The target is a DUF676 domain-containing protein from Serendipita indica.

Target sequence: MSKPEIKDYGFKELFPGKEPVVDVVAIHGLDGHRENTWTDGGILWLRHFLPLSLPRARVLTYGYDADTQHETCVSTQNIHRHAQKLAQSLSMNRKDDPRRPIIFIAHDLGGIILKKVYQMNDNSTRC

Starting nanobody, numbered sequentially along its chain: EVQLVESGGGLVQAGGSLGLSCSASGLEVKYRSMGWYRQAPGKQREFVARITYRGNIYYADTVKGRFTISRDNAKNTVYLQMNSLKPEDTAVYYCSSRSGFFGTYWGQGTLVTVSS

Folding the sequences together gives this model.
Amino acid sequence: MSKPEIKDYGFKELFPGKEPVVDVVAIHGLDGHRENTWTDGGILWLRHFLPLSLPRARVLTYGYDADTQHETCVSTQNIHRHAQKLAQSLSMNRKDDPRRPIIFIAHDLGGIILKKVYQMNDNSTRC
Amino acid sequence: EVQLVESGGGLVQAGGSLGLSCSASGLEVKYRSMGWYRQAPGKQREFVARITYRGNIYYADTVKGRFTISRDNAKNTVYLQMNSLKPEDTAVYYCSSRSGFFGTYWGQGTLVTVSS
């Protein structure tokens, strides 16, 4: 039996960039999806519009399980696990060009997870 | 332009039932986390129910077992069935759409009054 939901997690390259000089990495928030969060009016902005303005940007989006029972409360342990997985996945995705600059686009919880990637030593519970 | 339009509010006796609808235009409810919030006079807006794009459903503890959220993707509409209503459920009920990058969208609200 296939696991279609697994296809929605991890990195997806939306645009390879023309001789790319920067990675643009999008991280969705609560209840989000690596494509749906960035889609409005049926148009995925990161794929259809961003390359017009930034043709030399490689555009990536990152998916993770952001559904939660609590509207306003996400445990520090869950944030830490998501941050670890994001950091590992990003390193692997960029292994051939690890020094290419990154521009992050983060939404909601995605911003908290990204902030945790840069901290890595914070174990407190947020509630 | 995104619009969320609530309907179905009104006056109902305690113990009664009422069904609310939220019609969406300018977005597709199947791609969003859709929710209901309420605000009683003089109080902060509070969460009632949420249905994610995957179909996961969450309720506030105060309404579990009494309220049911659902959606009809073909009609682009989200529903809130409210049963066993109490005077404490009196509020303006708002439909919301979240999880999109460009922000959370809100309807103008529909008033529900539950009389003793």
């Amino acid at each position: 039996m296939s696991k279609p939901e697994i296809k929605d997690y991890g990195f997806k390259e939306l645009f390879p960039g023309k001789e790319p000089v920067v990675d643009v990495v999008a991280i969705h928030g609560l209840d989000g999806h690596r494509e749906n969060t960035w889609t409005d009016g049926g148009i995925l902005w990161l794929r259809h519009f961003l390359p017009l303005s930034l043709p030399r940007a490689r555009v990536l989006t990152y998916g993770y399980d952001a559904d939660t029972q609590h509207e306003t409360c996400v445990s520090t342990q869950n944030i830490h696990r998501h941050a670890q997985k994001l950091a590992q996945s990003l390193s692997m995705n960029r292994k051939d060009d690890p020094r290419r600059p990154i521009i992050f686009i983060a939404h909601d919880l995605g911003g908290i997870i990204l902030k945790k990637v840069y901290q890595m030593n914070d174990n407190s519970t947020r509630c | 332009e995104v619009q969320l339009v609530e309907s179905g509010g009104g006056l109902v006796q305690a113990g009664g039932s009422l069904g609310l609808s939220c019609s969406a235009s300018g977005l597709e409810v199947k791609y969003r986390s859709m929710g209901w919030y309420r605000q009683a006079p003089g109080k902060q807006r509070e969460f009632v129910a949420r249905i994610t794009y995957r179909g996961n459903i969450y309720y506030a503890d105060t309404v579990k077992g009494r309220f049911t959220i659902s959606r009809d993707n073909a009609k682009n509409t989200v529903y809130l069935q409210m049963n066993s209503l109490k005077p404490e459920d009196t509020a303006v009920y708002y439909c919301s759409s979240r999880s999109g990058f460009f922000g959370t969208y809100w309807g103008q609200g529909t008033l529900v009054t539950v009389s003793s």

Every structure and binding outcome here is computed, and none has been measured.

## Mutant 1: T52R and F102Y

Replacing T52 in CDR2 and F102 in CDR3 is predicted to impair binding severely. In the starting design, our first baseline, T52 hydrogen bonds to the target's D67, and F102 rests against its D40 and W45. Arginine might seem a natural partner for an aspartate, and tyrosine adds only a hydroxyl, yet the mutant cannot be placed reliably on the target. Either replacement could be responsible.

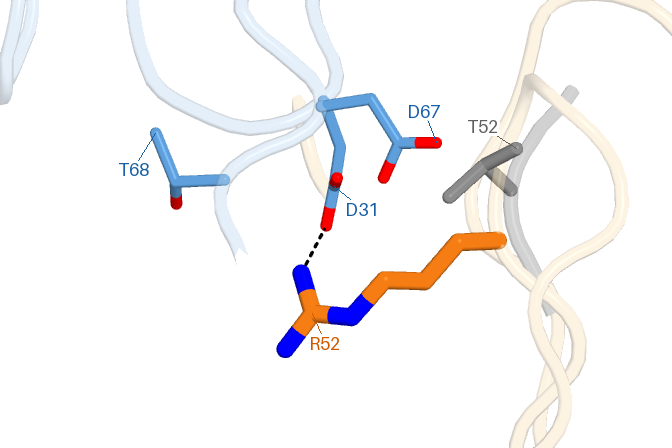
T52R beside target residues D31, D67 and T68, with the old side chain in gray, the new one in orange and the target's residues in blue. Each close-up shows one of several predicted models, with close polar atoms joined by dashes; the text follows the consensus of the predictions, so the two can differ.

## Mutant 2: Y31L and R32T

With these neighboring CDR1 replacements, predicted affinity is lower. The baseline's Y31 lies against the target's N36, while R32 hydrogen bonds to the target backbone at N36 and T39. Threonine is probably too short to do the same, but the mutant's binding geometry is too uncertain to confirm that.

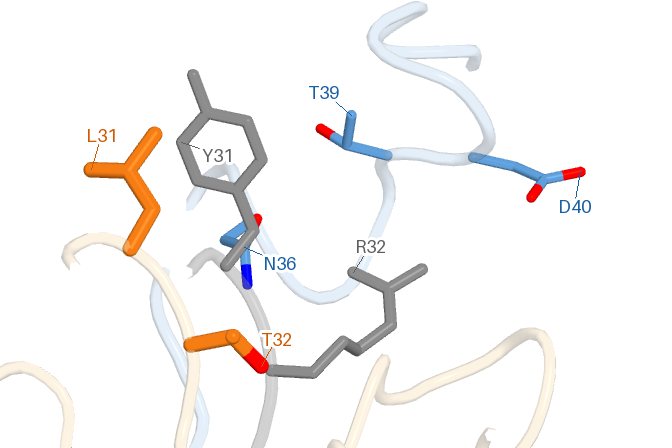
R32T and Y31L near the target's N36, T39 and D40.

## Mutant 3: Y58H and R98L

This pair is predicted to destabilize the complex. Y58 in CDR2 covers the target's T68 and Q69, and R98 in CDR3 touches its L30 and forms a salt bridge with its E71. No dependable model of the new interface emerges. Leucine cannot pair with an acid, which offers one plausible cause, though histidine's smaller ring may also matter.

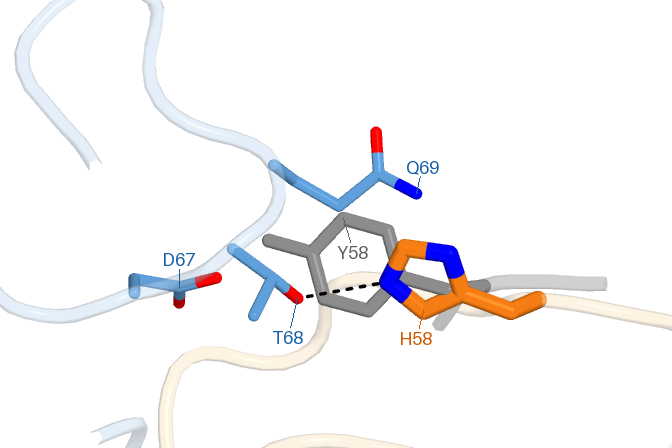
Y58H alongside the target's D67, T68 and Q69.

## Mutant 4: Y31K and Y59A

Together, Y31K and Y59A are predicted to improve binding. K31 sits against the target's N36, as the tyrosine did, and adds a hydrogen bond to it through its own backbone. Next door, R32 loses its bond to that residue's backbone. Position 59 in CDR2 has no lasting target contact before or after. This modest exchange does not clearly explain the gain or show which replacement supplies it. Both enter the baseline.

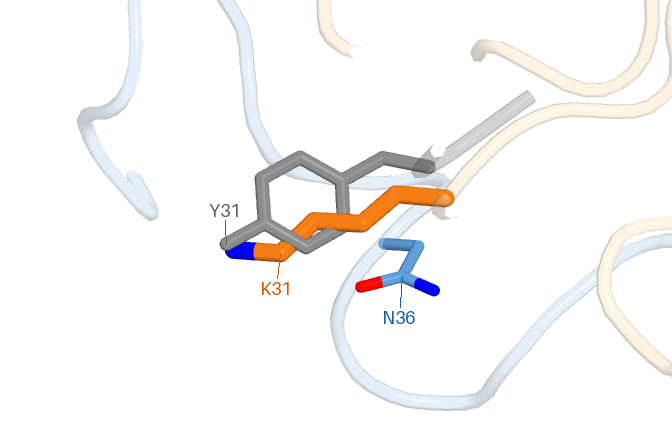
Y31K next to the target's N36.

## Mutant 5: S99G and G100S

Swapping the order of these CDR3 residues is predicted to stabilize the complex. Position 99 gives up its side-chain contact with the target's D31, but the backbone hydrogen bonds survive, from 99 to the target's T37 and from 100 to its H107.

Elsewhere, the nanobody's R32 regains its bond to the backbone of target N36, R50 gains a salt bridge with target E71, and R98 bonds to that glutamate's backbone. The nanobody's Y105 loses a bond to target D40. Moving the flexible glycine may let the loop settle differently. The swap is carried forward.

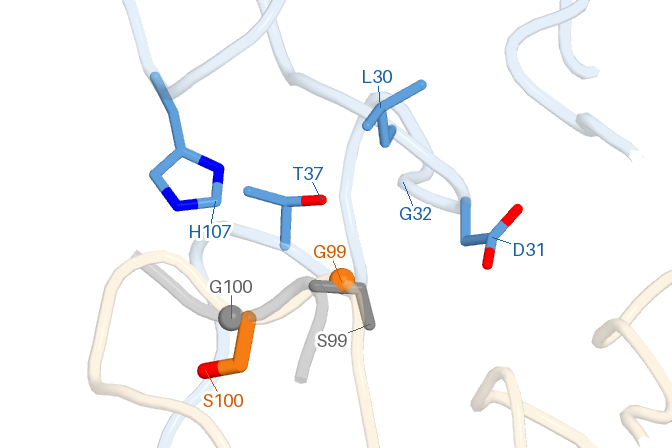
S99G and G100S among the target's L30, D31, G32, T37 and H107.

## Mutant 6: F101L and F102T

Predicted affinity is much lower with both CDR3 phenylalanines replaced. L101 preserves the backbone pairing with the target's T37, still touches its W38 and H107, and even adds a backbone bond to H107. T102, however, lets go of the target surface that F102 covered: W38, T39, D40 and W45. The contacts suggest that position 102 is the larger problem, since a small polar side chain cannot match a ring's broad contact with tryptophans.

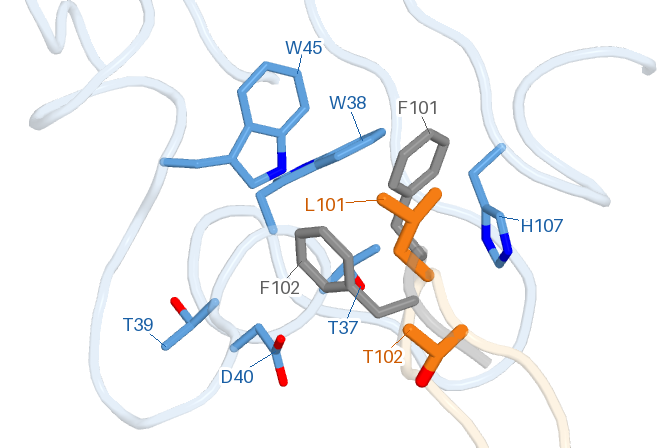
F101L and F102T with the target's T37, W38, T39, D40, W45 and H107.

## Mutant 7: R50N and Y53T

Shortening these CDR2 side chains is predicted to impair binding. R50 forms salt bridges with the target's D31 and E71 and bonds to its T68 backbone, whereas neutral N50 only grazes D31. T53 loses the tyrosine's contact with target H33. Further away, the nanobody's Y37 releases target E71 as Y58 moves against it. Lost charge pairing and lost ring packing probably both contribute.

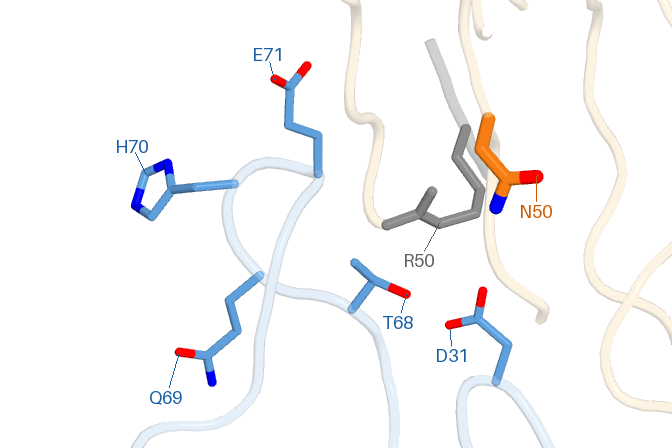
R50N facing the target's D31, T68, Q69, H70 and E71.

## Mutant 8: S33G and S100N

The complex is predicted to be destabilized by S33G and S100N. In CDR1, S33 hydrogen bonds to the target's D31, and glycine, with no hydroxyl to offer, retains only a faint contact. N100 reaches the target backbone at N36 and T39 but loses the backbone bond that S100 made to target H107. The new bonds apparently do not repay the losses.

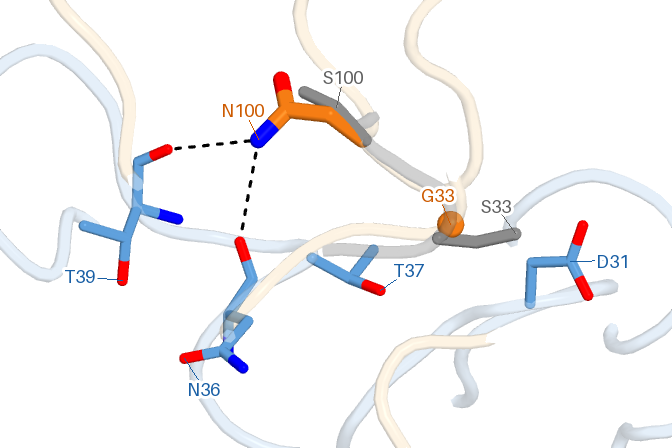
S100N and S33G near the target's D31, N36, T37 and T39.

## Mutant 9: R32F and T52L

Predicted affinity is higher with these two hydrophobic replacements. F32 lies against the target's N36 in place of arginine's hydrogen bonds, and L52 keeps contact with target D67 without threonine's bond.

The nanobody's arginines also rearrange. R50 trades its bond to the target's T68 backbone for bonds to the T68 side chain and H70 backbone, and R98 also bonds to T68. Framework Y37 loses hold of target E71. Packing may be enough at 32 and 52 even beside polar partners, though their separate contributions are unknown. Both join the baseline.

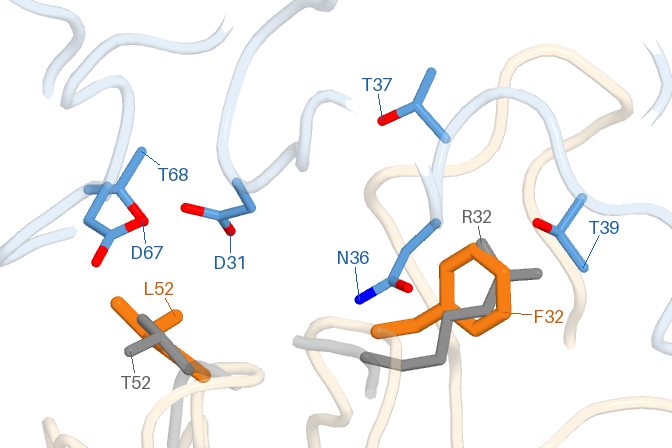
R32F and T52L with the target's D31, N36, T37, T39, D67 and T68.

## Mutant 10: F32T and S100G

Combining F32T with S100G is predicted to destabilize the complex greatly, and no trustworthy bound arrangement results. Threonine removes the ring that met the target's N36, while glycine could in principle keep the backbone bond to its H107. Threonine at 32 also featured in mutant 2, which casts suspicion on it without isolating it.

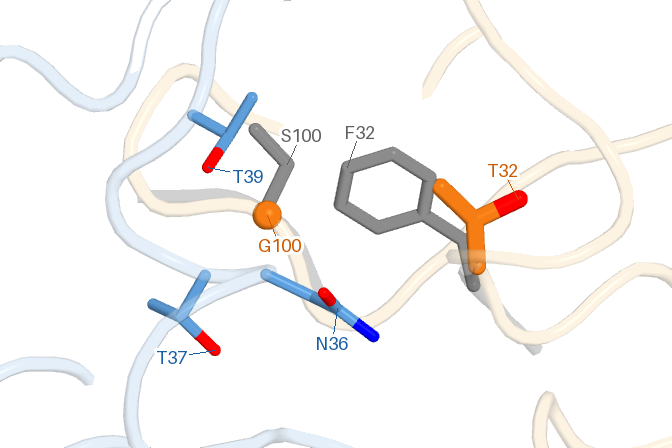
S100G and F32T beside the target's N36, T37 and T39.

## Mutant 11: R50D and G99Y

Here predicted affinity is far lower. R50D puts a negative charge where arginine paired with the target's D31 and bonded to its T68 and H70. G99Y adds a large ring where the backbone approaches target T37. Repulsion and crowding are both reasonable guesses, but the mutant has no reliable modelled fit to inspect.

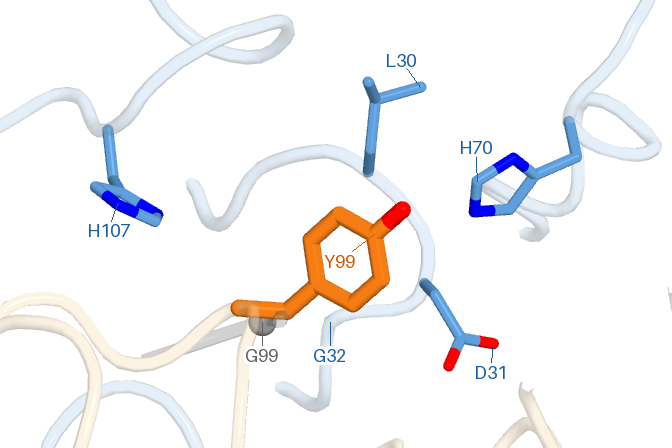
G99Y amid the target's L30, D31, G32, H70 and H107.

## Mutant 12: L52F and Y53N

These CDR2 replacements are predicted to impair binding heavily. F52 touches more of the target than leucine did, adding D31 and T68 to D67, while N53 merely brushes the target's D31, G32 and H33. R50 loses its bonds to target T68 and H70, and S100 loses its bond to target H107. The bigger ring at 52 may disturb R50, and giving up tyrosine's packing on H33 may add to the cost.

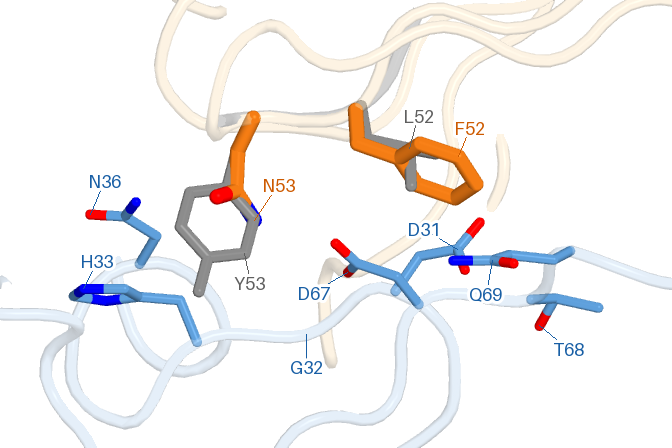
Y53N and L52F with the target's D31, G32, H33, N36, D67, T68 and Q69.

## Mutant 13: R50Y and S100R

Predicted affinity falls steeply with R50Y and S100R. Tyrosine cannot reproduce R50's salt bridge with the target's D31, and arginine brings considerable bulk to the spot where S100's backbone meets target H107. The mutant's placement is uncertain, so these remain chemical inferences. An arginine added elsewhere does not appear to make up for the one removed.

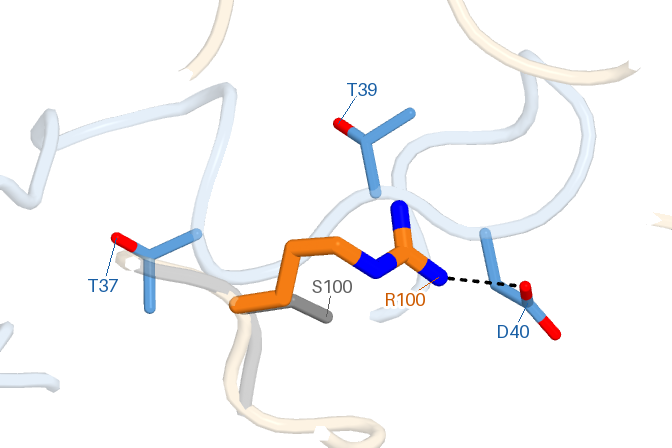
S100R near the target's T37, T39 and D40.

## Mutant 14: K31V and R98E

A large destabilization of the complex is predicted for this pair. V31 retains lysine's packing and backbone bond with the target's N36, although neighboring F32 loses contact there. R98 had a salt bridge with target D31 and a hydrogen bond to target T68, and E98 keeps neither, hardly reaching D31. Bringing one acid toward another is the likelier source of the damage.

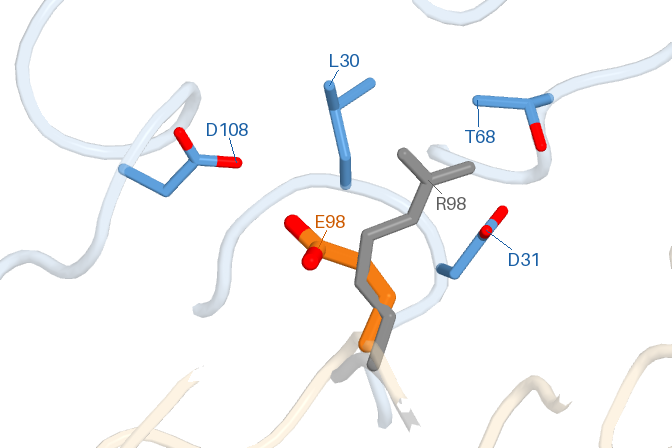
R98E with the target's L30, D31, T68 and D108.

## Mutant 15: F101S and F102V

Trading the CDR3 rings for serine and valine is predicted to impair binding sharply. S101 keeps the backbone pairing with the target's T37 and adds a side-chain bond there, but no longer reaches target I105. V102 touches only the target's D40, abandoning W38, T39 and W45. R50 also loses its bond to target H70. As in mutant 6, an added hydrogen bond seems a poor substitute for aromatic surface.

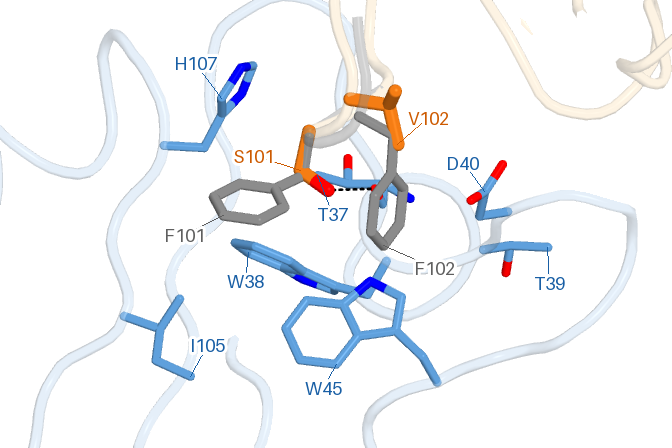
F101S and F102V against the target's T37, W38, T39, D40, W45, I105 and H107.

## Mutant 16: G99S and S100G

Reversing the earlier swap leaves predicted affinity essentially unchanged. The backbone bonds to the target's T37 and H107 persist, and S99 and L52 both pick up contact with its D31. The swap's earlier benefit may therefore depend on the surrounding sequence, which now includes F32 and L52. Tolerance of G100 here also points further toward F32T in mutant 10. The baseline keeps G99 and S100.

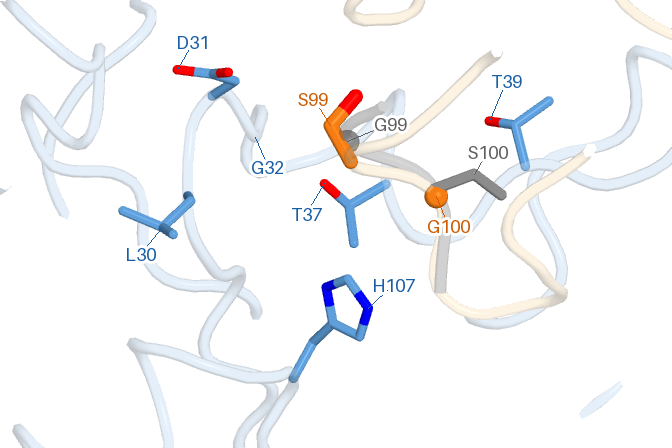
G99S and S100G among the target's L30, D31, G32, T37, T39 and H107.

## Mutant 17: E28Q and G99L

With E28Q and G99L, predicted affinity is much lower. E28 in CDR1 only skims the target's G42, and Q28 makes no consistent contact. L99 presses against the target's L30 and D31 but loses the backbone bond to its T37, while R98 loses its bond to target T68. Leucine probably pushes the loop out of place, which would fit the poor result with tyrosine and the tolerance of glycine and serine.

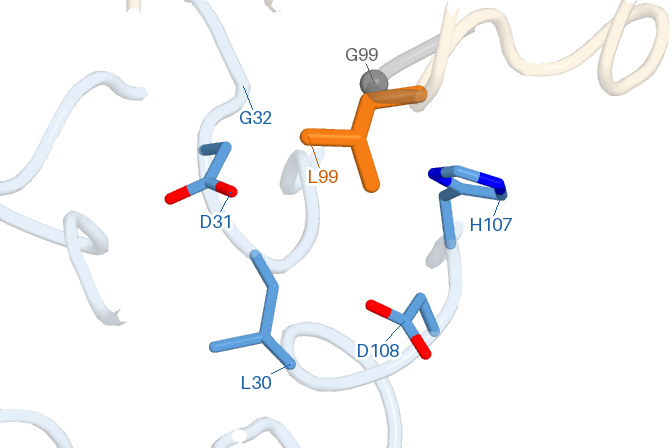
G99L beside the target's L30, D31, G32, H107 and D108.

## What this target wants

The best design is mutant 9, which carries Y31K, R32F, T52L, Y59A, S99G and G100S. Its modelled interface is confident, and its predicted affinity is far higher than that of the starting nanobody.

Final sequence: EVQLVESGGGLVQAGGSLGLSCSASGLEVKKFSMGWYRQAPGKQREFVARILYRGNIYAADTVKGRFTISRDNAKNTVYLQMNSLKPEDTAVYYCSSRGSFFGTYWGQGTLVTVSS

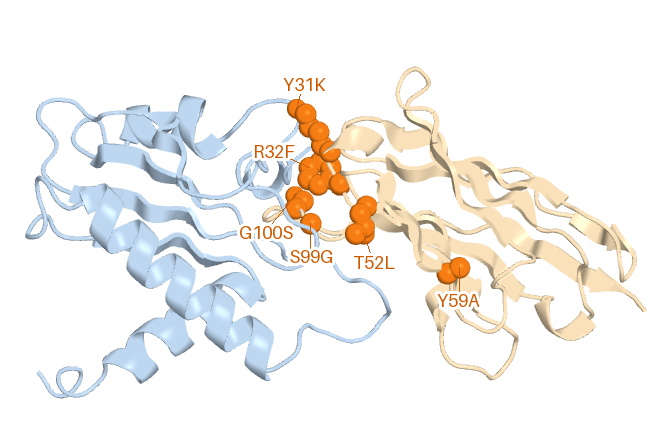
The final complex, with the target in pale blue, the nanobody in pale orange and the side chains that differ from the start as orange spheres.

Because replacements came in pairs, preferences at single positions are inferences. The predictions favor positive charge facing the target's acids. The nanobody's R50 and R98 both pair with target D31 and bond to T68, with S33 also bonding to D31. R54, never varied, pairs with target D67 and contacts Y9.

In CDR3, they favor phenylalanines at 101 and 102, covering the target's W38, I105, H107 and W45. Just before these, glycine or serine at 99 and 100 lets the backbone bond to target T37 and H107. Around this core, they favor K31 and F32 against target N36, a medium-sized leucine at 52 against D67, and tyrosines at 53 and 58 against H33 and Q69.

The predictions argue against neutralizing or reversing the charge at 50 or 98, enlarging 99 or 100 beyond serine, and shrinking the rings at 53 or 102. Threonine at 32 and arginine or phenylalanine at 52 also appear only in mutants with lower predicted affinity.